The starting design is a nanobody that sits against a loop and the adjoining helix of heat shock protein HslJ from Sinobacterium. Nothing here was measured: the structures and the effects on binding are all computed predictions.

Target: MKKILLAALIASTAACSQLNGVTDMMSSDSLVGKWDISSINNEAVNEDSKAYIEFGKDGKVHGNSSCNNFTGGFDIAKMGLDFGPIAGTRKLCDNAANLQETKLLQALPKVSDYGIEDGGLVLKDAEGNTLVKAQRQ

Starting nanobody: EVQLVESGGGLVQTGGSLRLSCTASGSISIFDAMGWYRQVPGTQYELVAGIEDDGGTQYEDSVKGRFTISRDNAKNTLYLQMNSLKPEDTGMYYCAGLSYALAKMSWGQGTQVTVSS

Modelled complex:
């Protein structure tokens, strides 16, 4: 009788601890800030790339493709990441910068999830394929 | 795939004028921006002039006031009017179009411009 009550209490505390770990993994504060883009569709960015993406606490995102600036909104509800419409300037640059920009701007609307590990950001599509990798600035 | 074909290049004396044309095999409205690049062999393409789908234009400093980019969507044609030509304007001129929908730059084969002193 007394030994059975002790086992039940231990099991209850273990379950509660597990839920807190999952909630911490979903904190929006880890995404906020500026990220230097290192690859797009598993291809390294250009050697002289200055491409970045910055997530604001206000749900706004902005960045640069190395050619044009872009802006939009983002939403991380329901354990995912969705970008709203992306707007930006449309000037021409050199060929390498233009091509990198097209790849980035095609990738961003496909994003539905993200992961952060050791200061590295990975943006993923709905199938879990990597679209963008970046490093915290 | 939209093909771009340049024409209107040639030999001209210093101070002369040329008008380059770039005719597309399809609608140029698919391009978010179009432009003219030039190249001295063995170098990168240099943007000479660009025009955005909203009509915004950009020019290399050395051609401002001498060159005018324009497009005619009904004719699917991009133009470069080149006035007051200098020997430094000599090069191969390429029409290009940037399409986010196609995820690429489309390039023509080029047209030679030679400005004699």
């Amino acid at each position: 009788m007394k030994k059975i009550l002790l086992a039940a209490l231990i099991a209850s505390t273990a379950a509660c601890s597990q839920l807190n770990g999952v909630t911490d993994m979903m904190s929006s504060d880890s995404l906020v800030g500026k990220w230097d883009i290192s690859s797009i569709n598993n291809e390294a960015v250009n050697e002289d790339s200055k491409a970045y993406i910055e997530f604001g606490k206000d749900g706004k995102v902005h960045g640069n493709s190395s050619c044009n600036n872009f802006t939009g909104g983002f939403d991380i509800a329901k354990m995912g990441l969705d970008f709203g419409p992306i707007a930006g300037t449309r000037k021409l640059c050199d060929n390498a910068a233009n091509l990198q920009e097209t790849k980035l701007l095609q990738a961003l609307p496909k994003v539905s999830d993200y992961g952060i590990e050791d200061g590295g950001l990975v943006l993923k599509d709905a199938e879990g394929n990597t679209l963008v990798k970046a490093q915290r600035q | 795939e939209v093909q771009l074909v340049e024409s209107g290049g040639g030999l001209v004396q210093t101070g002369g004028s040329l008008r380059l044309s770039c005719t597309a095999s399809g609608s140029i409205s698919i391009f978010d921006a179009m432009g003219w690049y030039r190249q001295v062999p063995g170098t990168q393409y240099e943007l000479v002039a660009g025009i955005e789908d909203d009509g915004g234009t950009q020019y290399e400093d050395s051609v401002k006031g001498r060159f005018t980019i324009s497009r005619d969507n009904a004719k699917n044609t991009l133009y470069l009017q080149m006035n007051s030509l200098k020997p430094e304007d000599t090069g191969m001129y390429y029409c290009a179009g940037l399409s986010y929908a196609l995820a690429k730059m489309s390039w023509g084969q080029g047209t030679q411009v030679t400005v004699s002193s």

Numbering is sequential along each chain and follows no antibody scheme. In the target's loop, Arg90 pairs with acidic side chains from CDR1 and CDR2, while Leu92 rests against binder Ala33, Leu47 and Leu98. CDR3 lies along the helix. The framework also takes part, with Tyr37 hydrogen bonding to target Asn98 and the Cys93 backbone, and Trp107 to target Asn95. Each mutant is compared with its parent, the best design so far.

## Gln58→Trp

Gln58 in CDR2 lies against target Lys91 and hydrogen bonds to the Leu92 backbone. Replacing it with tryptophan is expected to reduce affinity greatly. The mutant cannot be placed reliably on the target, so any explanation is an inference, but a bulky ring probably cannot reproduce the amide's close approach to the backbone.

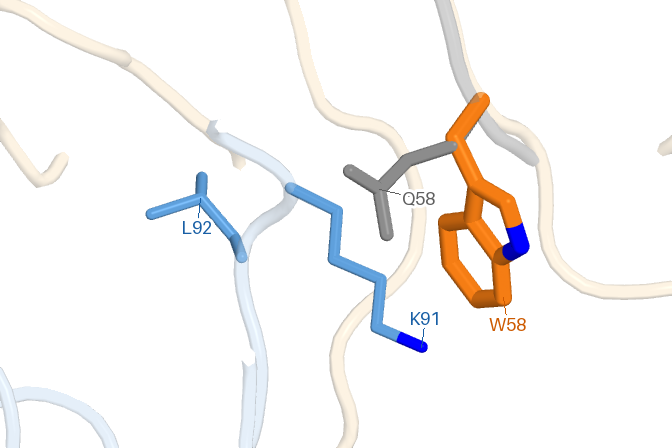
Gln58→Trp overlaid on the parent's pose near target Lys91 and Leu92, with the old side chain gray, the new one orange and target residues blue. Dashes in these pictures mark polar contacts in a single prediction; the discussion ignores those that don't recur across predictions.

## Glu52→Asp and Tyr100→Arg

Binder Glu52 touches target Arg90. Tyr100 in CDR3 covers target Arg90, Glu101, Thr102 and Leu105, hydrogen bonding to Glu101 and, through its own backbone, to Gln106. This mutant is a poorer predicted binder.

Arg100 forms a salt bridge with target Glu101 but covers less of the site, Asp52 hardly reaches Arg90, and binder Leu98 leaves target Thr102. Lost packing may outweigh the new charge pair, though neither replacement can be singled out.

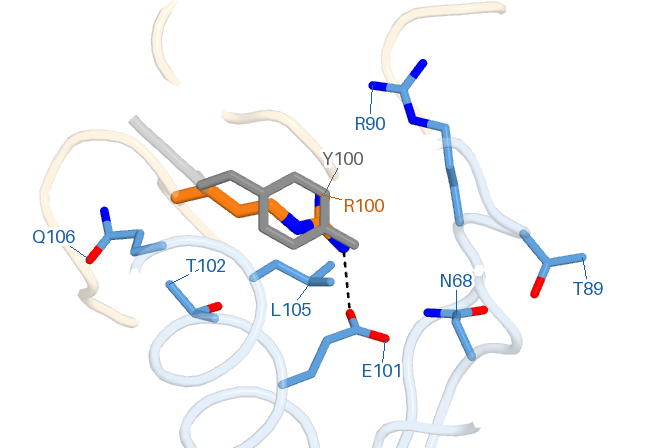
Tyr100→Arg among target residues including Arg90, Glu101, Thr102 and Gln106.

## Asp32→Trp and Gln58→Leu

Asp32 in CDR1 forms a salt bridge with target Arg90, and binder Gln58 bonds to the target's Leu92 backbone. Predicted affinity falls sharply with these replacements, and no dependable pose emerges. Both exchange a polar partner for a hydrophobic group, which plausibly suits neither a charged side chain nor an exposed backbone.

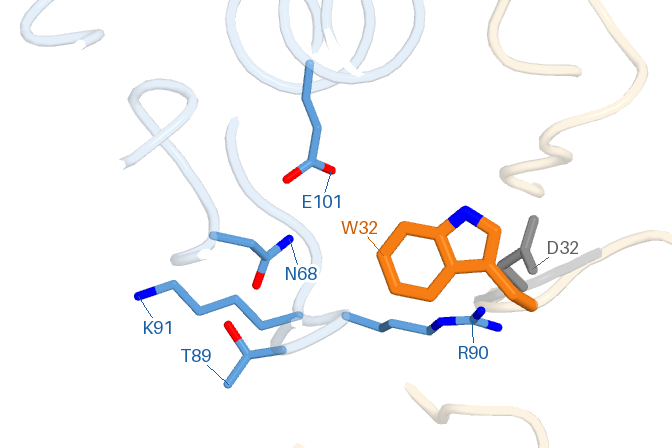
Asp32→Trp overlaid on the parent's pose, near target Thr89, Arg90 and Lys91.

## Met105→Ser

Met105 in CDR3 rests on Asn98 and Leu99 of the target helix. Serine here is expected to reduce affinity, and leaves the docking uncertain. Such a small side chain probably gives up methionine's packing without offering enough in return.

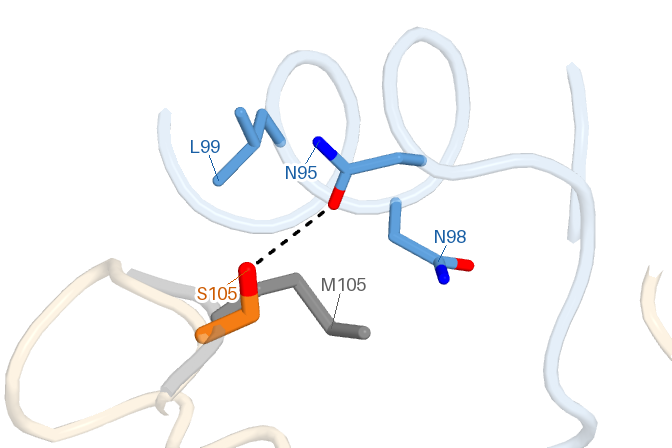
Met105→Ser beside target Asn95, Asn98 and Leu99.

## Met34→Asp and Tyr100→Pro

Binder Met34 only grazes target Leu92, whereas Tyr100 lies broadly across the helix. The mutant is a much poorer predicted binder, with no trustworthy placement. Position 34 usually points into a nanobody's core, where a charge is costly, and proline both removes the aromatic ring and constrains CDR3. Either could be responsible.

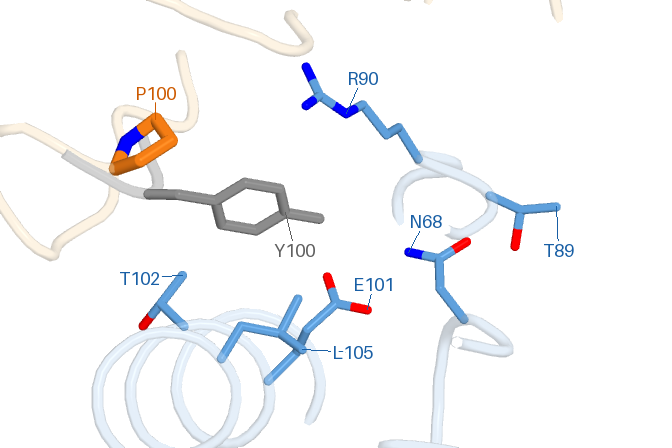
Tyr100→Pro overlaid on the parent's pose, near target Arg90, Glu101, Thr102 and Leu105.

## Ser99→Asn

Ser99 in CDR3 makes only glancing contact with target Thr102. Asparagine gives a poorer predicted binder. It is just as peripheral as serine, but neighbouring binder Leu98 loses its packing against Thr102, suggesting an indirect effect on the shape of CDR3.

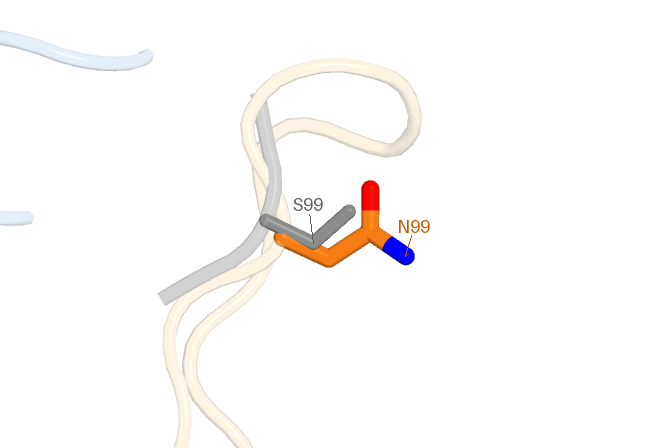
Ser99→Asn, with no target residue near enough to be drawn.

## Glu52→Trp

Glu52 in CDR2 leans on target Arg90 without forming a salt bridge. Tryptophan is expected to enhance affinity, and this mutant becomes the parent.

The indole spreads across target Arg90, Lys91 and Leu92. CDR3 also adjusts: Ala103 gains contact with target Thr102, while Tyr100 loses its contact with Arg90 and its backbone bond to Gln106. Arginine and lysine have long aliphatic stems that suit a flat ring, so coverage seems to matter more here than charge. That also fits the earlier mutant carrying the shorter Asp52.

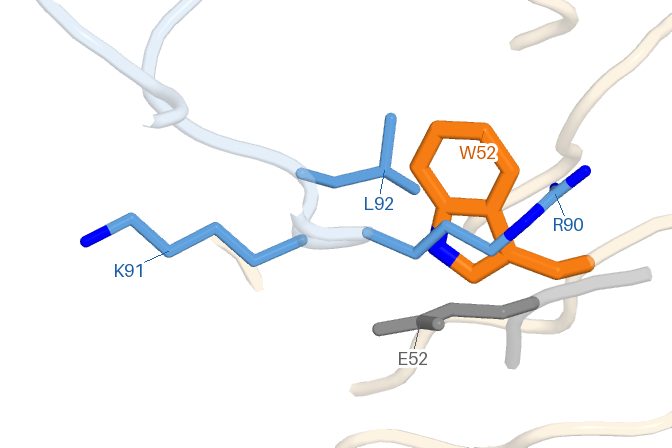
Glu52→Trp alongside target Arg90, Lys91 and Leu92.

## Leu98→His and Lys104→Leu

Binder Leu98 sits against target Leu92 and Thr102, while binder Lys104 just brushes target Leu99 and Thr102. Together the replacements are expected to reduce affinity severely. The complex is too uncertain to read contacts from. I suspect the polar imidazole fits badly beside Leu92, but the lost lysine may contribute.

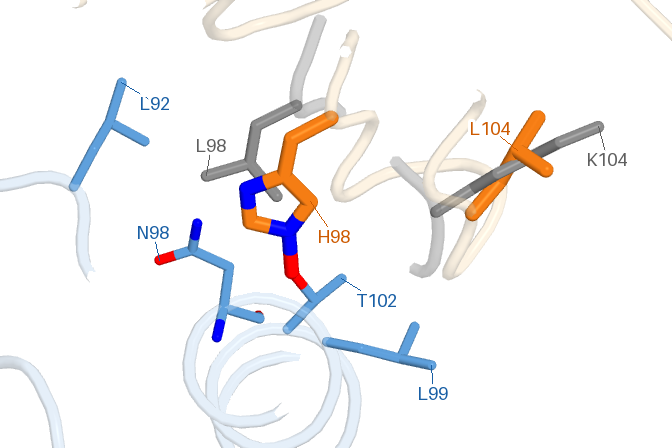
Leu98→His and Lys104→Leu with target Leu92, Asn98, Leu99 and Thr102.

## Asp53→Gly and Asp54→Gly

In the parent, both of these CDR2 aspartates form salt bridges with target Arg90. The glycine mutant is a poorer predicted binder, and neither position keeps a consistent contact. Loss of charge pairing is the simplest reading, although adjacent glycines may also loosen the loop.

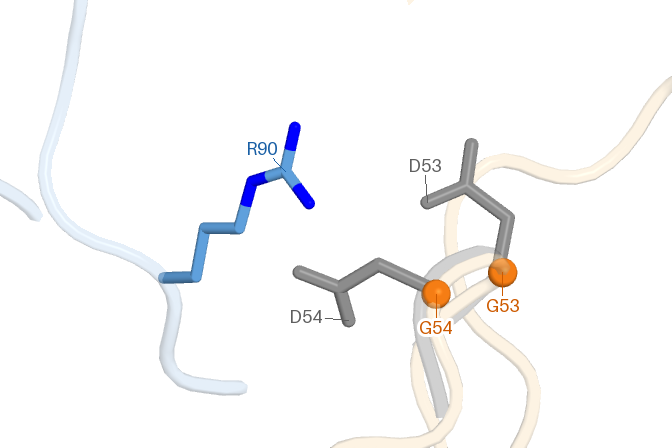
Asp53→Gly and Asp54→Gly next to target Arg90.

## Ala33→Tyr and Lys104→Phe

Ala33 in CDR1 sets its methyl against target Leu92, and binder Lys104 skims the helix. A large drop in affinity is predicted for this pair, with no convincing pose. Tyrosine may crowd the space Leu92 occupies. However, both mutants that replace Lys104 fare badly, so that residue could matter more than its contacts suggest.

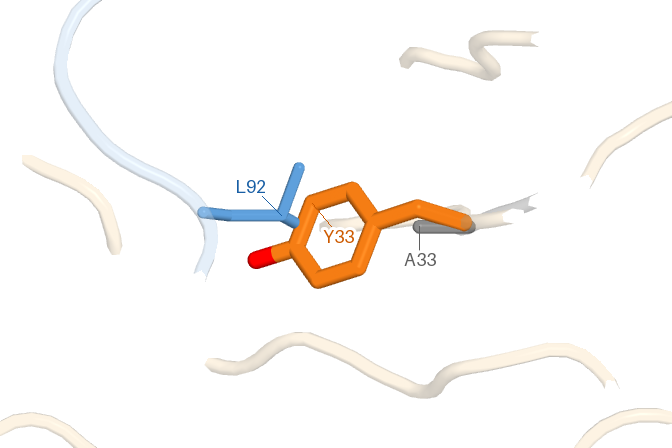
Ala33→Tyr overlaid on the parent's pose beside target Leu92.

## Gly56→Gln and Gln58→Asn

Binder Gly56 has no persistent contact with the target, while Gln58 bonds to the target's Leu92 backbone. The result is a better predicted binder, and both replacements join Trp52 in the parent.

Gln56 reaches target Arg90, and Asn58 keeps the backbone bond while resting on Lys91. Elsewhere, binder Leu98 shifts from target Thr102 to Asn98, and Tyr100 recovers its backbone bond to Gln106. Binder Ala103 loses its packing against Thr102, and Trp107 its hydrogen bond to Asn95. Keeping an amide at 58 probably preserves what tryptophan and leucine cannot, but the gain may come from either replacement.

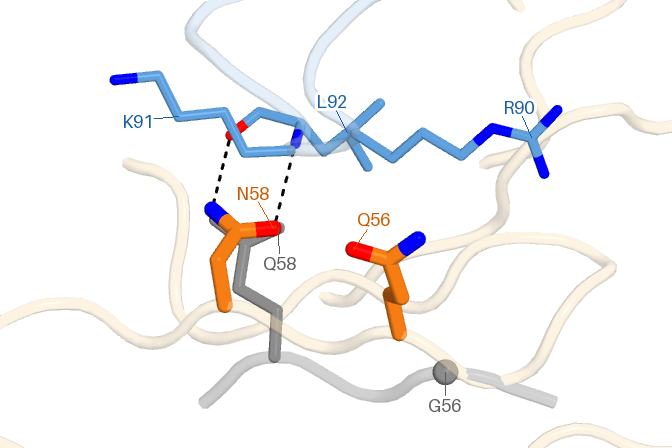
Gly56→Gln and Gln58→Asn with target Arg90, Lys91 and Leu92.

## Tyr100→Asn and Ala103→Thr

Binder Tyr100 bonds to target Glu101 and Gln106 and lies on Thr102 and Leu105, while binder Ala103 scarcely meets the helix. Predicted affinity is essentially unchanged, so the parent stays.

Asn100 hydrogen bonds to target Thr102 and retains the backbone bond to Gln106. Thr103 contacts target Thr102 and Lys103 and also bonds to Gln106. These additions may offset the loss of the ring.

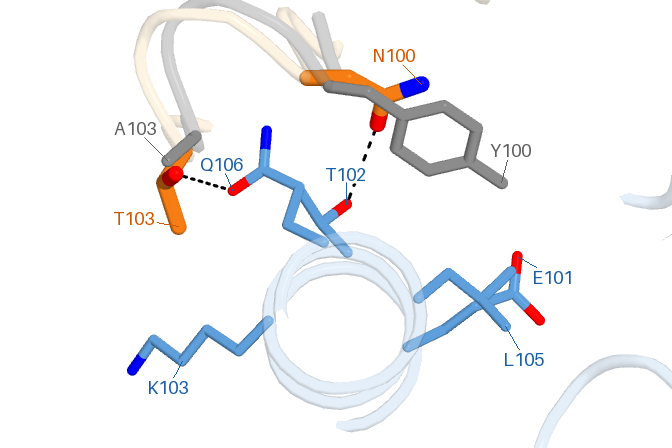
Tyr100→Asn and Ala103→Thr with target Glu101, Thr102, Lys103, Leu105 and Gln106.

## Asp54→Gln and Asn58→Phe

Binder Asp54 pairs with target Arg90, and Asn58 touches target Lys91 and bonds to the Leu92 backbone. This mutant is a far poorer predicted binder whose position on the target is unresolved. Glutamine cannot form the salt bridge, nor phenylalanine the side-chain hydrogen bond, so CDR2 probably loses its polar hold on the loop.

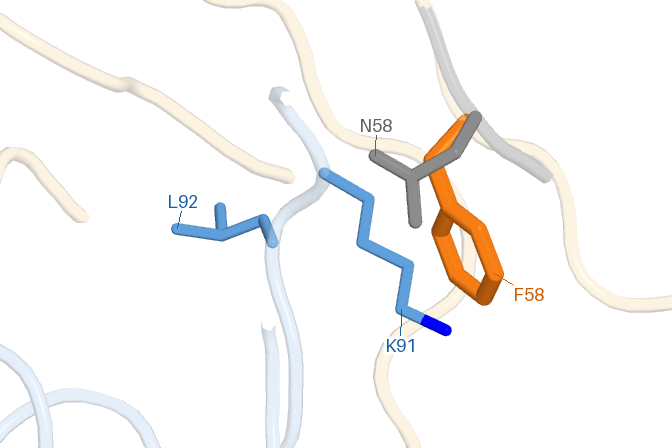
Asn58→Phe overlaid on the parent's pose near target Lys91 and Leu92.

## Leu98→Glu and Ser99→Thr

Binder Leu98 now lies against target Leu92 and Asn98, with binder Ser99 at the fringe of Thr102. The replacements are expected to reduce affinity greatly, and yield no reliable pose. Burying a carboxylate beside Leu92 is a likely cost, though branching at 99 could also disturb CDR3.

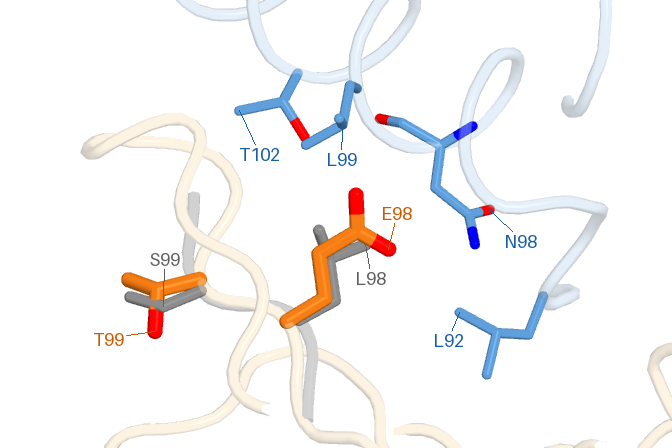
Leu98→Glu and Ser99→Thr near target Leu92, Asn98, Leu99 and Thr102.

## Tyr100→Arg and Met105→Thr

Binder Tyr100 engages target Glu101, Thr102, Leu105 and Gln106, and binder Met105 covers target Asn98 and Leu99. This combination is expected to enhance affinity, and both replacements are carried forward.

Arg100 keeps the Thr102 contact and the backbone bond to Gln106, with no salt bridge to Glu101. Thr105 touches and hydrogen bonds to target Asn95. Meanwhile, binder Gln56 and Leu98 lose their packing against target Arg90 and Leu92, respectively. Threonine's methyl may seat its hydroxyl in a way serine cannot, but the contacts explain the gain only partly, and neither replacement is tested alone.

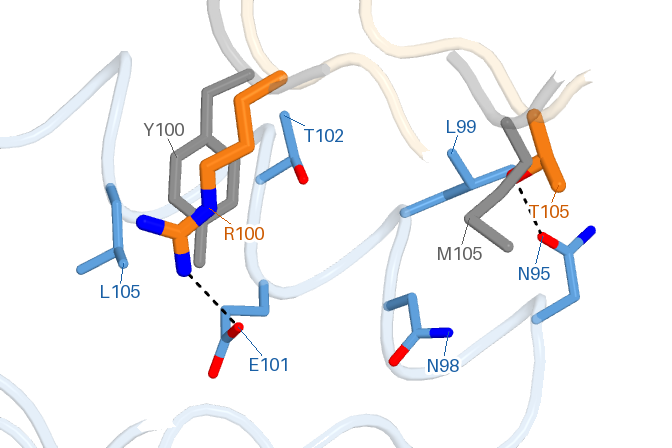
Tyr100→Arg and Met105→Thr with target Asn95, Asn98, Leu99, Glu101, Thr102 and Leu105.

## Arg100→Ile and Ala101→Gln

Binder Arg100 rests on target Thr102 and bonds through its backbone to Gln106, which binder Ala101 only just reaches. The mutant is neither a better nor a poorer predicted binder, and the parent is kept. Ile100 reproduces arginine's contacts, and Gln101 adds a backbone bond to Gln106. A positive charge at 100 therefore seems dispensable.

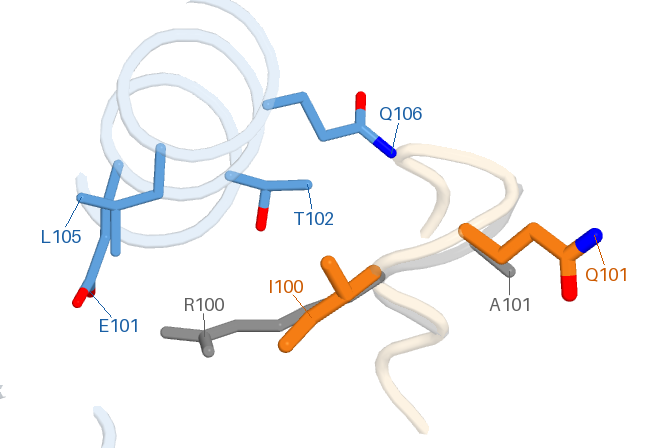
Arg100→Ile and Ala101→Gln beside target Glu101, Thr102, Leu105 and Gln106.

## The resulting design

The best design carries Glu52→Trp, Gly56→Gln, Gln58→Asn, Tyr100→Arg and Met105→Thr. It is a far better predicted binder than the starting nanobody, and its interface is modelled with confidence.

Final nanobody: EVQLVESGGGLVQTGGSLRLSCTASGSISIFDAMGWYRQVPGTQYELVAGIWDDGQTNYEDSVKGRFTISRDNAKNTLYLQMNSLKPEDTGMYYCAGLSRALAKTSWGQGTQVTVSS

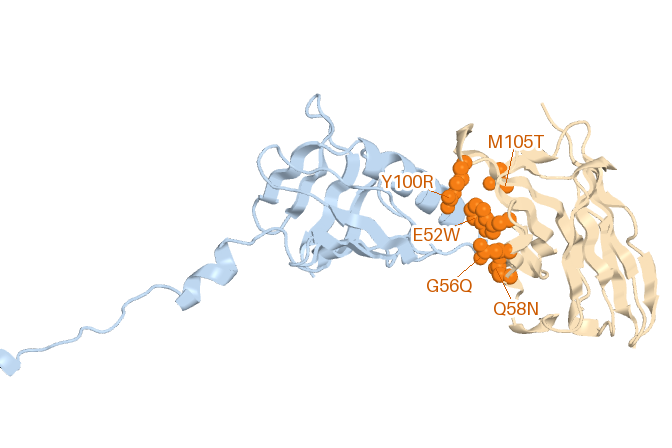
The final complex, with the target pale blue, the binder pale orange and side chains that differ from the start as orange spheres.

## What this target wants

Along the target's Arg90 to Leu92 stretch, the predictions favor a CDR2 that combines a broad aromatic face at 52, acidic residues at 53 and 54 to pair with Arg90, and an amide at 58 to bond to the Leu92 backbone. Of the retained replacements, only Trp52 shows its benefit in isolation. Framework Tyr37, Leu47 and Trp107 complete the contact from target Leu92 to Asn98, although no mutant tests them.

Along the helix, the predictions favor leucine at binder position 98 and, in company with Arg100, a threonine at 105 that reaches target Asn95. Position 100 accommodates tyrosine, asparagine, arginine or isoleucine in suitable combinations, each touching target Thr102 and bonding through its backbone to Gln106.

They disfavor hydrophobic replacements at binder position 58, removal of the CDR2 aspartates, asparagine at 99 and serine at 105. On the less direct evidence of paired replacements, they also argue against polar or charged groups at 98, bulky rings at 32 and 33, a charge at 34, proline at 100 and hydrophobic residues in place of Lys104.